The target is a helix-hairpin-helix domain-containing protein from Lautropia, possibly just one domain of it.

Target sequence: MKHAGEKMKDKVSGKASAVSGKTQSTTDASKAGITGKLDLNSASESELAQLPGIGEARAKAIVKGRPYTGKDDLKTKKIIPASVYDKIKDRVIAHQR

Starting nanobody, numbered sequentially along the chain: QVQLQESGGGLVQPGGSLRLSCAASGSIFSRAQMGWYRQDPGKGRELVALINSSGWINYAGSVKGRFTISRDNAKNTVYLEMSSLKPEDTAVYYCNALVQIRRGFYLEFWGQGTQVTVSS

Predicted complex (target, then binder):
């Protein structure tokens, strides 16, 4: 998947060429209704640890608690506090196998 | 530029039926997991039904046996056939698409929603 202003017709990514505050800034995602999200069921620990309020320990807890039927399971399984969930809920999904 | 456009909502009496449609623009449909969610005032969005690109289907327990999700790849459209409707089904219904861009990372698209009202 390429960024930048090549053939945008077939791409799902956001803005052409200029990085949107480097790739998919929240501003560009809001305009297009497109949001890139980490899958709680398949993302790596290192990817999860980059989420706000998620460090190494919480990333490990997320992986240990798989599988998730929906992202709200992070709260119902008490994997993370509600305040942390509120910070990340718009950045994650739970894809079903 | 992917857009999801819902249609088919409206007012219906208890026990009635509605068919919701969600048309997808762009080239993502064949690879997408499509879904229907609904939202009551003051609550988060609740999963109603999912259909992935391989045809696997999942329903929320509250609608199983009453709702049917299906997809028509020729029309880039996903449907929700709702029958035996109850006042508790009253909500704004949203179409959702998940498209994998790499392992563990997805783009998520939402429609703007269509109101379903089941009045007793």
């Amino acid at each position: 998947m390429k960024h930048a202003g090549e053939k945008m017709k077939d791409k799902v990514s956001g803005k052409a060429s200029a990085v949107s505050g480097k790739t998919q800034s929240t501003t560009d995602a809001s305009k297009a209704g497109i949001t890139g999200k980490l899958d709680l069921n398949s993302a790596s620990e290192s990817e999860l640890a980059q989420l706000p309020g998620i460090g190494e320990a919480r990333a490990k807890a997320i992986v240990k608690g798989r599988p998730y039927t929906g992202k709200d399971d992070l709260k119902t399984k008490k994997i993370i506090p509600a305040s942390v969930y509120d910070k990340i809920k718009d950045r994650v999904i739970a894809h079903q196998r | 530029q992917v857009q999801l456009q819902e249609s088919g909502g409206g007012l219906v009496q208890p026990g009635g039926s509605l068919r919701l449609s969600c048309a997808a623009s762009g080239s993502i449909f064949s690879r997408a997991q499509m879904g229907w969610y609904r939202q009551d005032p003051g609550k988060g969005r609740e999963l109603v039904a999912l259909i992935n690109s391989s045809g696997w289907i999942n329903y929320a327990g509250s609608v199983k046996g009453r709702f049917t999700i299906s997809r028509d790849n020729a029309k880039n459209t996903v449907y929700l056939e709702m029958s035996s409707l109850k006042p508790e089904d009253t909500a704004v219904y949203y179409c959702n698409a998940l498209v994998q861009i790499r392992r563990g990372f997805y783009l998520e698209f939402w429609g703007q929603g269509t109101q379903v009202t089941v009045s007793s």

All structures and outcomes here were computed rather than measured, with each mutation's effect inferred from the predicted interface.

The first design made p.Phe109Tyr in the binder's CDR3, where Phe109 rested against the target's Ile34. For this binder, the mutation was predicted to be binding-neutral. Tyr109 found no lasting partner, which suggested that the Ile34 contact mattered little. The starting nanobody remained the incumbent, the best design so far.

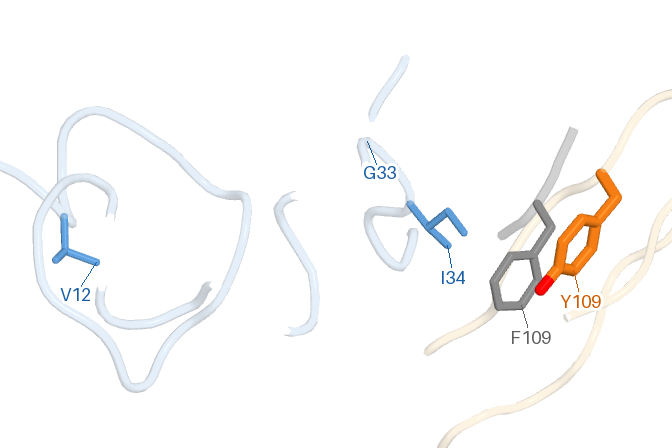
The p.Phe109Tyr site near target Val12, Gly33 and Ile34, with the old side chain gray, the new one orange and target residues blue. These views use one predicted model apiece and draw its polar contacts as dashes; the text counts only contacts that most of the models share.

Next came p.Ile101Ser and p.Phe105Gly, both in CDR3. Ile101 had no stable contact, while Phe105 lay across the target's Gly36, Lys37 and Leu38. The variant's affinity was estimated to be far lower than the incumbent's. It had no reliable placement on the target, plausibly because glycine removed a hydrophobic surface and made the loop more flexible, though serine may have contributed.

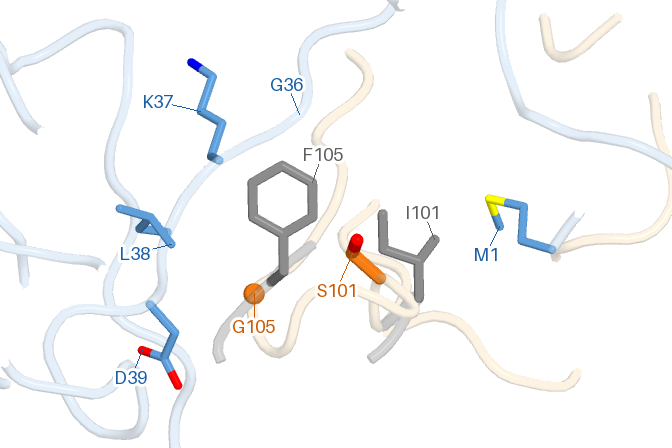
p.Ile101Ser and p.Phe105Gly, overlaid on the earlier pose by target Gly36 to Asp39.

Another design paired p.Tyr106Trp with p.Glu108Thr. Tyr106 made a backbone hydrogen bond with the target's Lys37, touched Asp39, Ile93 and His95, and hydrogen-bonded to that histidine. Glu108 formed a salt bridge with Lys37 and a backbone bond with Thr35. With these mutations, the binder's modelled hold loosened sharply. No trustworthy pose emerged, so the larger ring, the lost charge or both could have been responsible.

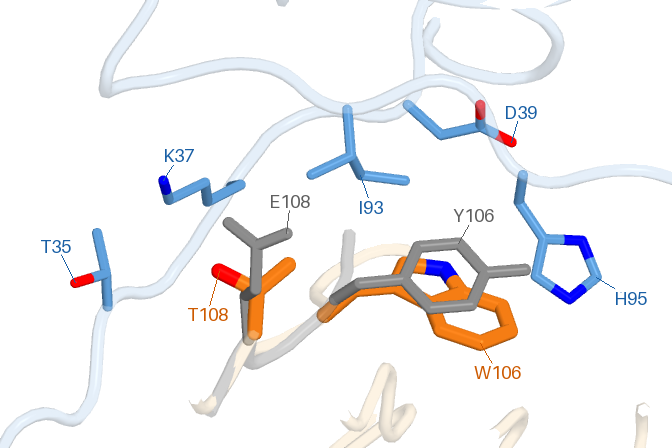
p.Tyr106Trp and p.Glu108Thr, overlaid on the earlier pose by target Thr35, Lys37, Asp39, Ile93 and His95.

The mutation p.Leu107Met replaced a CDR3 leucine that only grazed the target's Thr35 and Gly36. The binder ended up binding better in the prediction, and this design became the incumbent. The pose shifted and Met107 settled against target Ile34, probably because its longer, flexible side chain could reach that hydrophobic neighbor.

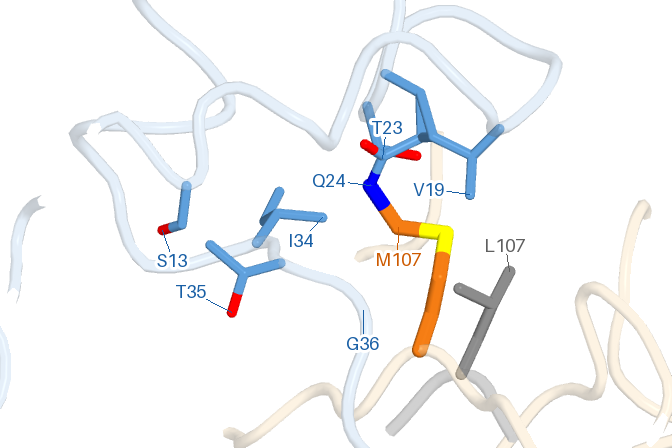
p.Leu107Met near target Ile34, Thr35 and Gly36.

Then p.Arg103Ala and p.Gly104Leu were combined. In the incumbent, Arg103 formed a salt bridge with the target's Glu47 and a hydrogen bond to the Ser42 backbone, while Gly104 paired backbone to backbone with Asp39. The mutations were predicted to hinder binding. Ala103 lost touch with the target, and Leu104 kept the backbone bond while meeting Ser42 and Ala43. The binder shifted and its Glu108 gained a salt bridge with target Lys71, apparently too little to offset losing the arginine or adding bulk.

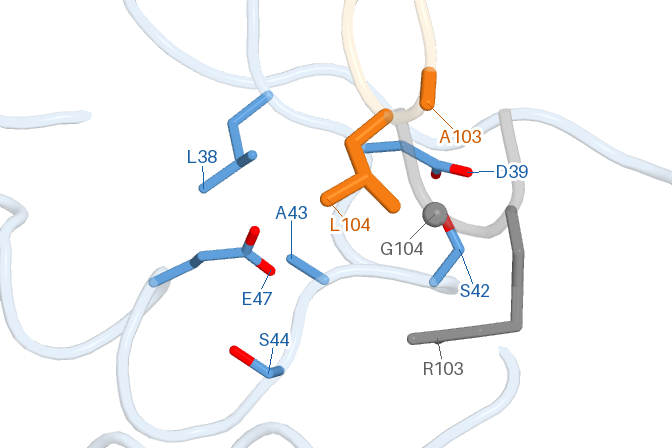
p.Arg103Ala and p.Gly104Leu near target Asp39, Ser42, Ala43 and Glu47.

The next design joined p.Gln33Tyr in CDR1 with p.Tyr106Val. Gln33 touched the target's His95 and Gln96 and bonded to the latter's backbone, and Tyr106 sat among Asp39, Ile93 and His95. Estimated affinity fell far below the incumbent's. The binder adopted a different pose, with Tyr33 touching only His95. Val106 kept its neighbors and its backbone bond, but the hydrogen bonds to His95 and Gln96 were both gone, which may explain part of the drop.

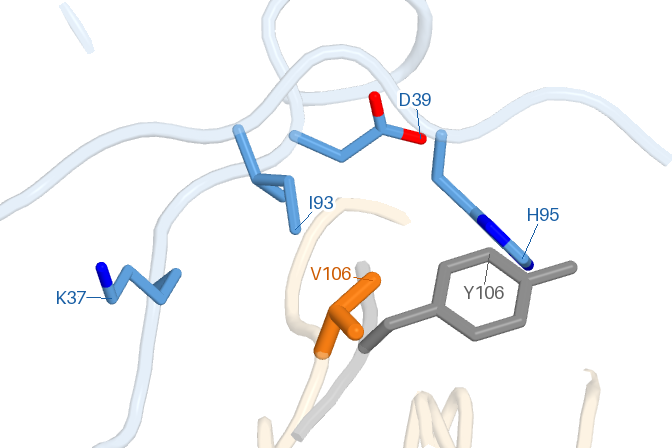
p.Tyr106Val near target Lys37, Asp39, Ile93 and His95, with the old binder overlaid on the new pose.

The combination of p.Arg103Gly and p.Gly104Leu revisited the binder residues linked to target Ser42, Glu47 and Asp39. The predicted grip became much looser, and the binder could not be placed with confidence. This design differed from the alanine version only at position 103, so the extra flexibility of glycine there was a likely cost.

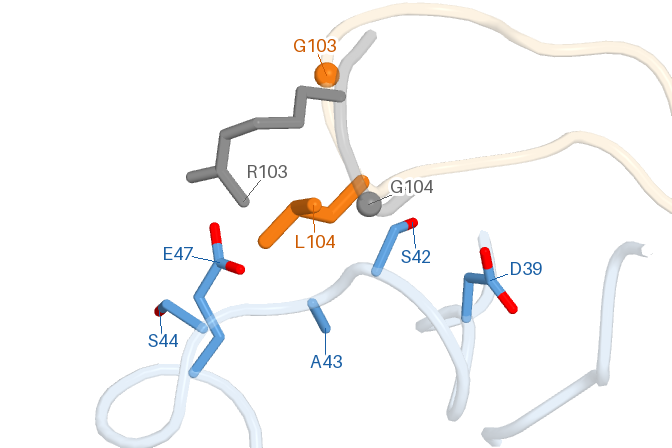
p.Arg103Gly and p.Gly104Leu, overlaid on the earlier pose by target Asp39, Ser42, Ala43 and Glu47.

In CDR2, p.Leu50Phe changed a residue leaning on the target's Gln96, while p.Gly104Ala added a methyl group beside the backbone bond to Asp39. The binder was expected to bind about as well as before, so the incumbent stayed. In a shifted pose, both contacts survived and Ala104 also touched target Ala43. There seemed to be room for a methyl group, with no evident reward.

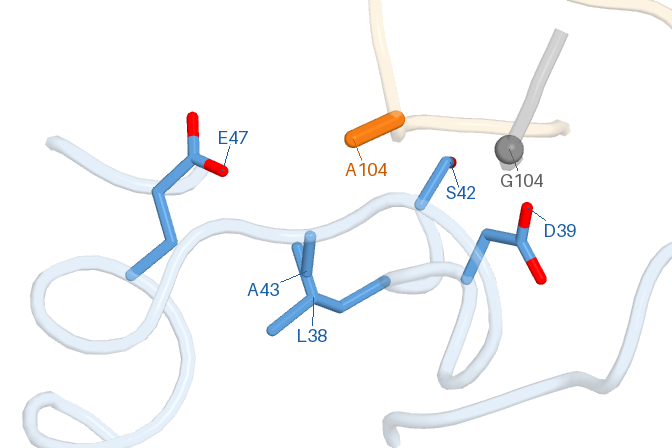
p.Gly104Ala near target Asp39, Ser42 and Ala43.

Next, p.Gln33Glu and p.Phe105Leu altered the binder's contacts with target His95 and Gln96 and with Gly36 to Leu38, respectively. Together they were predicted to help binding, and both were carried forward. Glu33 hydrogen-bonded to His95, and Leu105 covered the same three residues as phenylalanine had, although the pose moved and binder Leu50 left Gln96. A carboxylate can be a good partner for histidine, and leucine preserved the hydrophobic contact, but neither could be credited alone.

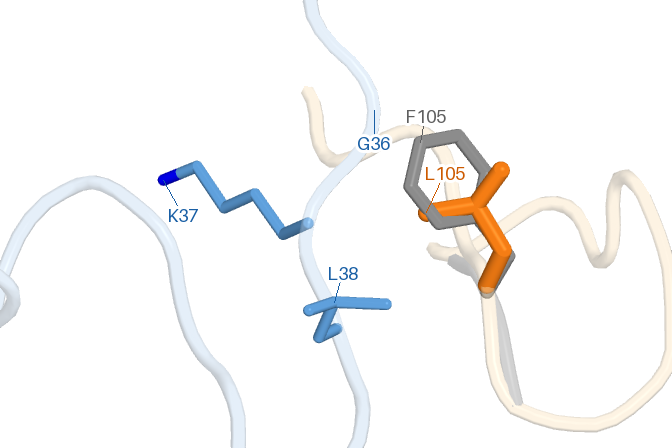
p.Phe105Leu against target Gly36, Lys37 and Leu38.

The design with p.Leu105Gln and p.Phe109Leu changed the side chains lying on target Gly36 to Leu38 and on Ile34. Its estimated affinity was lower than the incumbent's. After a shift in pose, Gln105 only brushed its patch and Leu109 had no regular partner. Since losing the Ile34 contact had earlier cost little, the polar glutamine was the likelier cause.

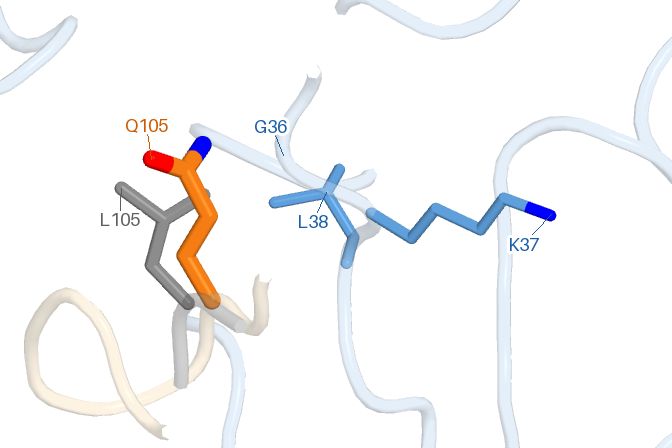
p.Leu105Gln near target Gly36, Lys37 and Leu38, with the old binder overlaid on the new pose.

On its own, p.Gly104Met put a long side chain on the residue whose backbone bonded to target Asp39. The modelled hold loosened. Met104 kept that bond and reached Leu38, Ser42, Ala43 and Glu47, and binder Arg103 gained a backbone bond to Ser42. However, the binder moved, breaking the salt bridge from its Arg102 to Glu47 and the contact from its Trp56 to Arg97. The added bulk seemed to displace more useful interactions than it created.

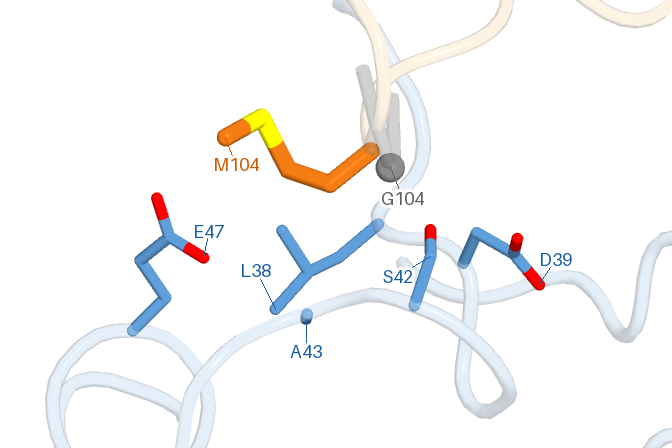
p.Gly104Met near target Leu38, Asp39, Ser42, Ala43 and Glu47, with the old binder overlaid on the new pose.

The mutations p.Tyr106Phe and p.Met107Phe replaced the tyrosine bonded to target His95 and the methionine touching Ile34. Predicted binding ended up about the same, and neither was kept. In a shifted pose, Phe106 retained everything except the His95 hydrogen bond, while Phe107 spread over Ile34, Thr35 and Gly36. A loss and a gain may have cancelled, or both may have been small.

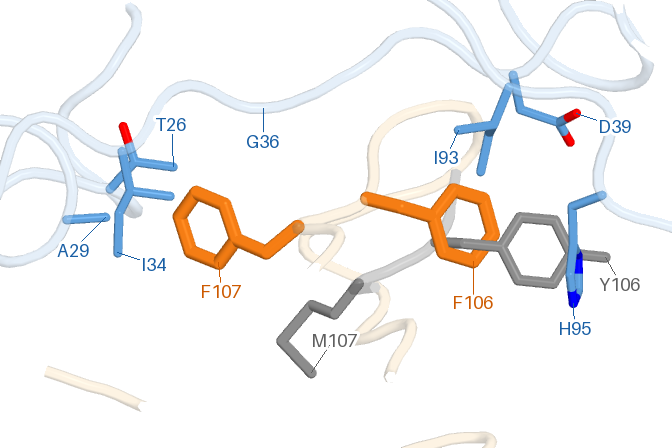
p.Tyr106Phe and p.Met107Phe near target Ile34, Gly36, Asp39, Ile93 and His95.

Back in CDR2, p.Trp56Thr removed a large ring that lay against the target's Arg97. This was computed to be binding-neutral, leaving the incumbent in place. The pose shifted and Thr56 scarcely reached Arg97, so that contact appeared dispensable.

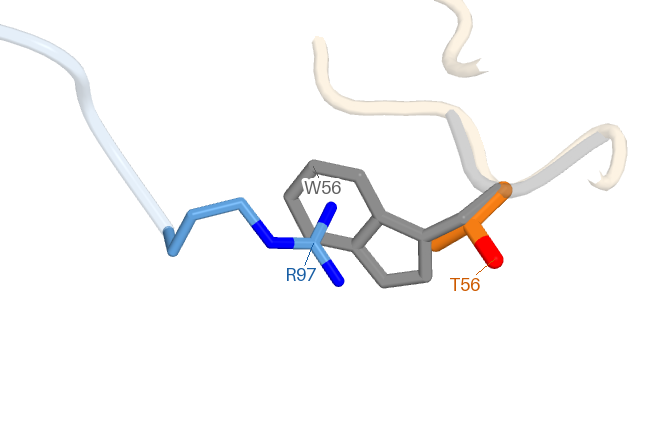
p.Trp56Thr near target Arg97, with the old binder overlaid on the new pose.

Then p.Leu105Glu and p.Tyr106Arg put charges where the binder covered target Gly36 to Asp39, Ile93 and His95. Estimated affinity was far below the incumbent's, with no dependable pose. Burying charged groups against this partly hydrophobic surface was probably costly.

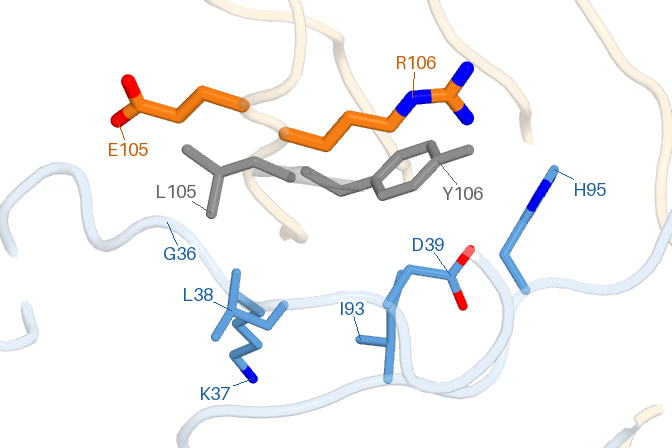
p.Leu105Glu and p.Tyr106Arg, overlaid on the earlier pose by target Gly36 to Asp39, Ile93 and His95.

Another design combined p.Arg31Ile, at a CDR1 position with no consistent contact, and p.Met107Tyr, at the residue touching target Ile34. The predicted hold tightened, making this the incumbent. Ile31 met the target's Lys22, and Tyr107 extended from Ile34, Thr35 and Gly36 to the helix residues Thr26 and Ala29. Binder Trp56 left Arg97 as the pose moved. The broader ring contact may have helped, as may removing a positive charge near a lysine.

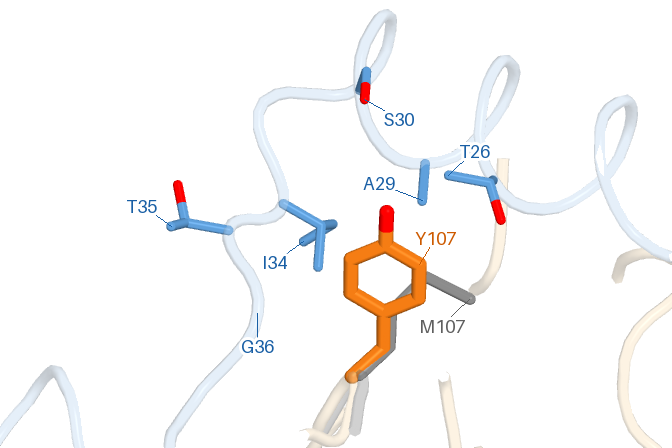
p.Met107Tyr near target Thr26, Ala29, Ile34, Thr35 and Gly36, with the old binder overlaid on the new pose.

The pair p.Tyr106Trp and p.Tyr107His changed the ring bonded to target His95 and the ring spanning Thr26, Ala29 and Ile34 to Gly36. The binder ended up binding worse in the prediction. Trp106 kept its backbone bond and its packing on Ile93 and His95, but lost Asp39 and the His95 hydrogen bond. His107 touched only Thr35, and the shifted pose separated binder Ile31 from Lys22. Neither replacement seemed to fit as tyrosine had.

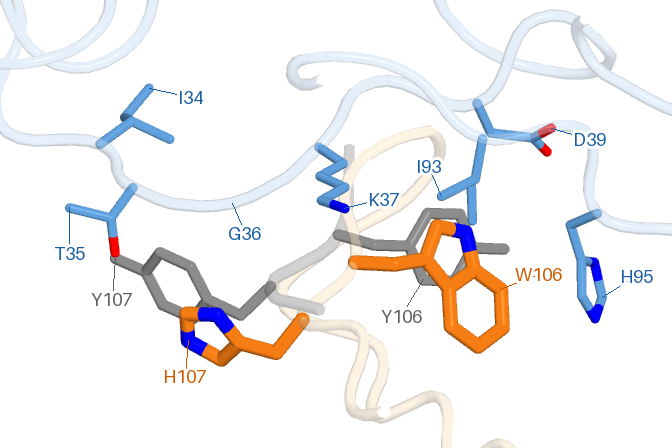
p.Tyr106Trp and p.Tyr107His near target Ile34 to Lys37, Asp39, Ile93 and His95.

The best design overall carried p.Arg31Ile, p.Gln33Glu, p.Phe105Leu and p.Leu107Tyr. It had a confidently modelled interface and was predicted to bind far better than the starting nanobody.

Its sequence: QVQLQESGGGLVQPGGSLRLSCAASGSIFSIAEMGWYRQDPGKGRELVALINSSGWINYAGSVKGRFTISRDNAKNTVYLEMSSLKPEDTAVYYCNALVQIRRGLYYEFWGQGTQVTVSS

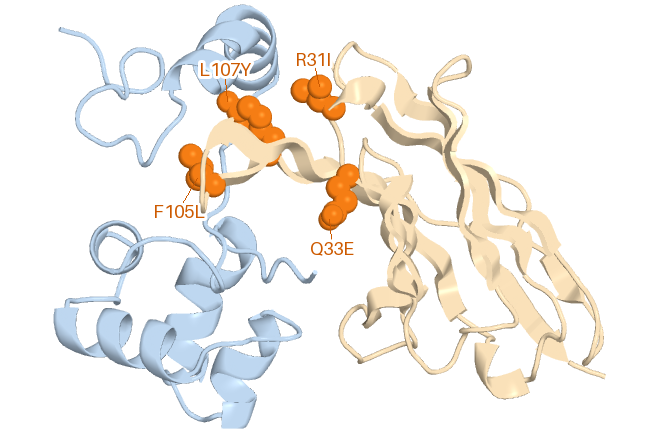
The final complex, with the target pale blue, the binder pale orange and side chains that differ from the start as orange spheres.

Against this target, the predictions favor a CDR3 whose backbone pairs with target Asp39 and Lys37 through binder positions 104 and 106. They favor glycine or alanine at 104, a hydrophobic leucine or phenylalanine at 105, and tyrosine or perhaps phenylalanine at 106, against target Ile93 and His95. Position 107 does well with a side chain that reaches target Ile34, and tyrosine also reaches the neighboring helix. Around this core, the best design has Arg102 paired with target Glu47, Glu108 with Lys37, Glu33 with His95 and Ile31 against Lys22. The contacts of binder Trp56 and Phe109 appear to matter less.

The predictions disfavor bulk at 104, removing Arg103, glycine or polar residues at 105, tryptophan, valine or arginine at 106, and histidine at 107. Only the cost of bulk at 104 was seen with a single mutation, so the other warnings are less certain.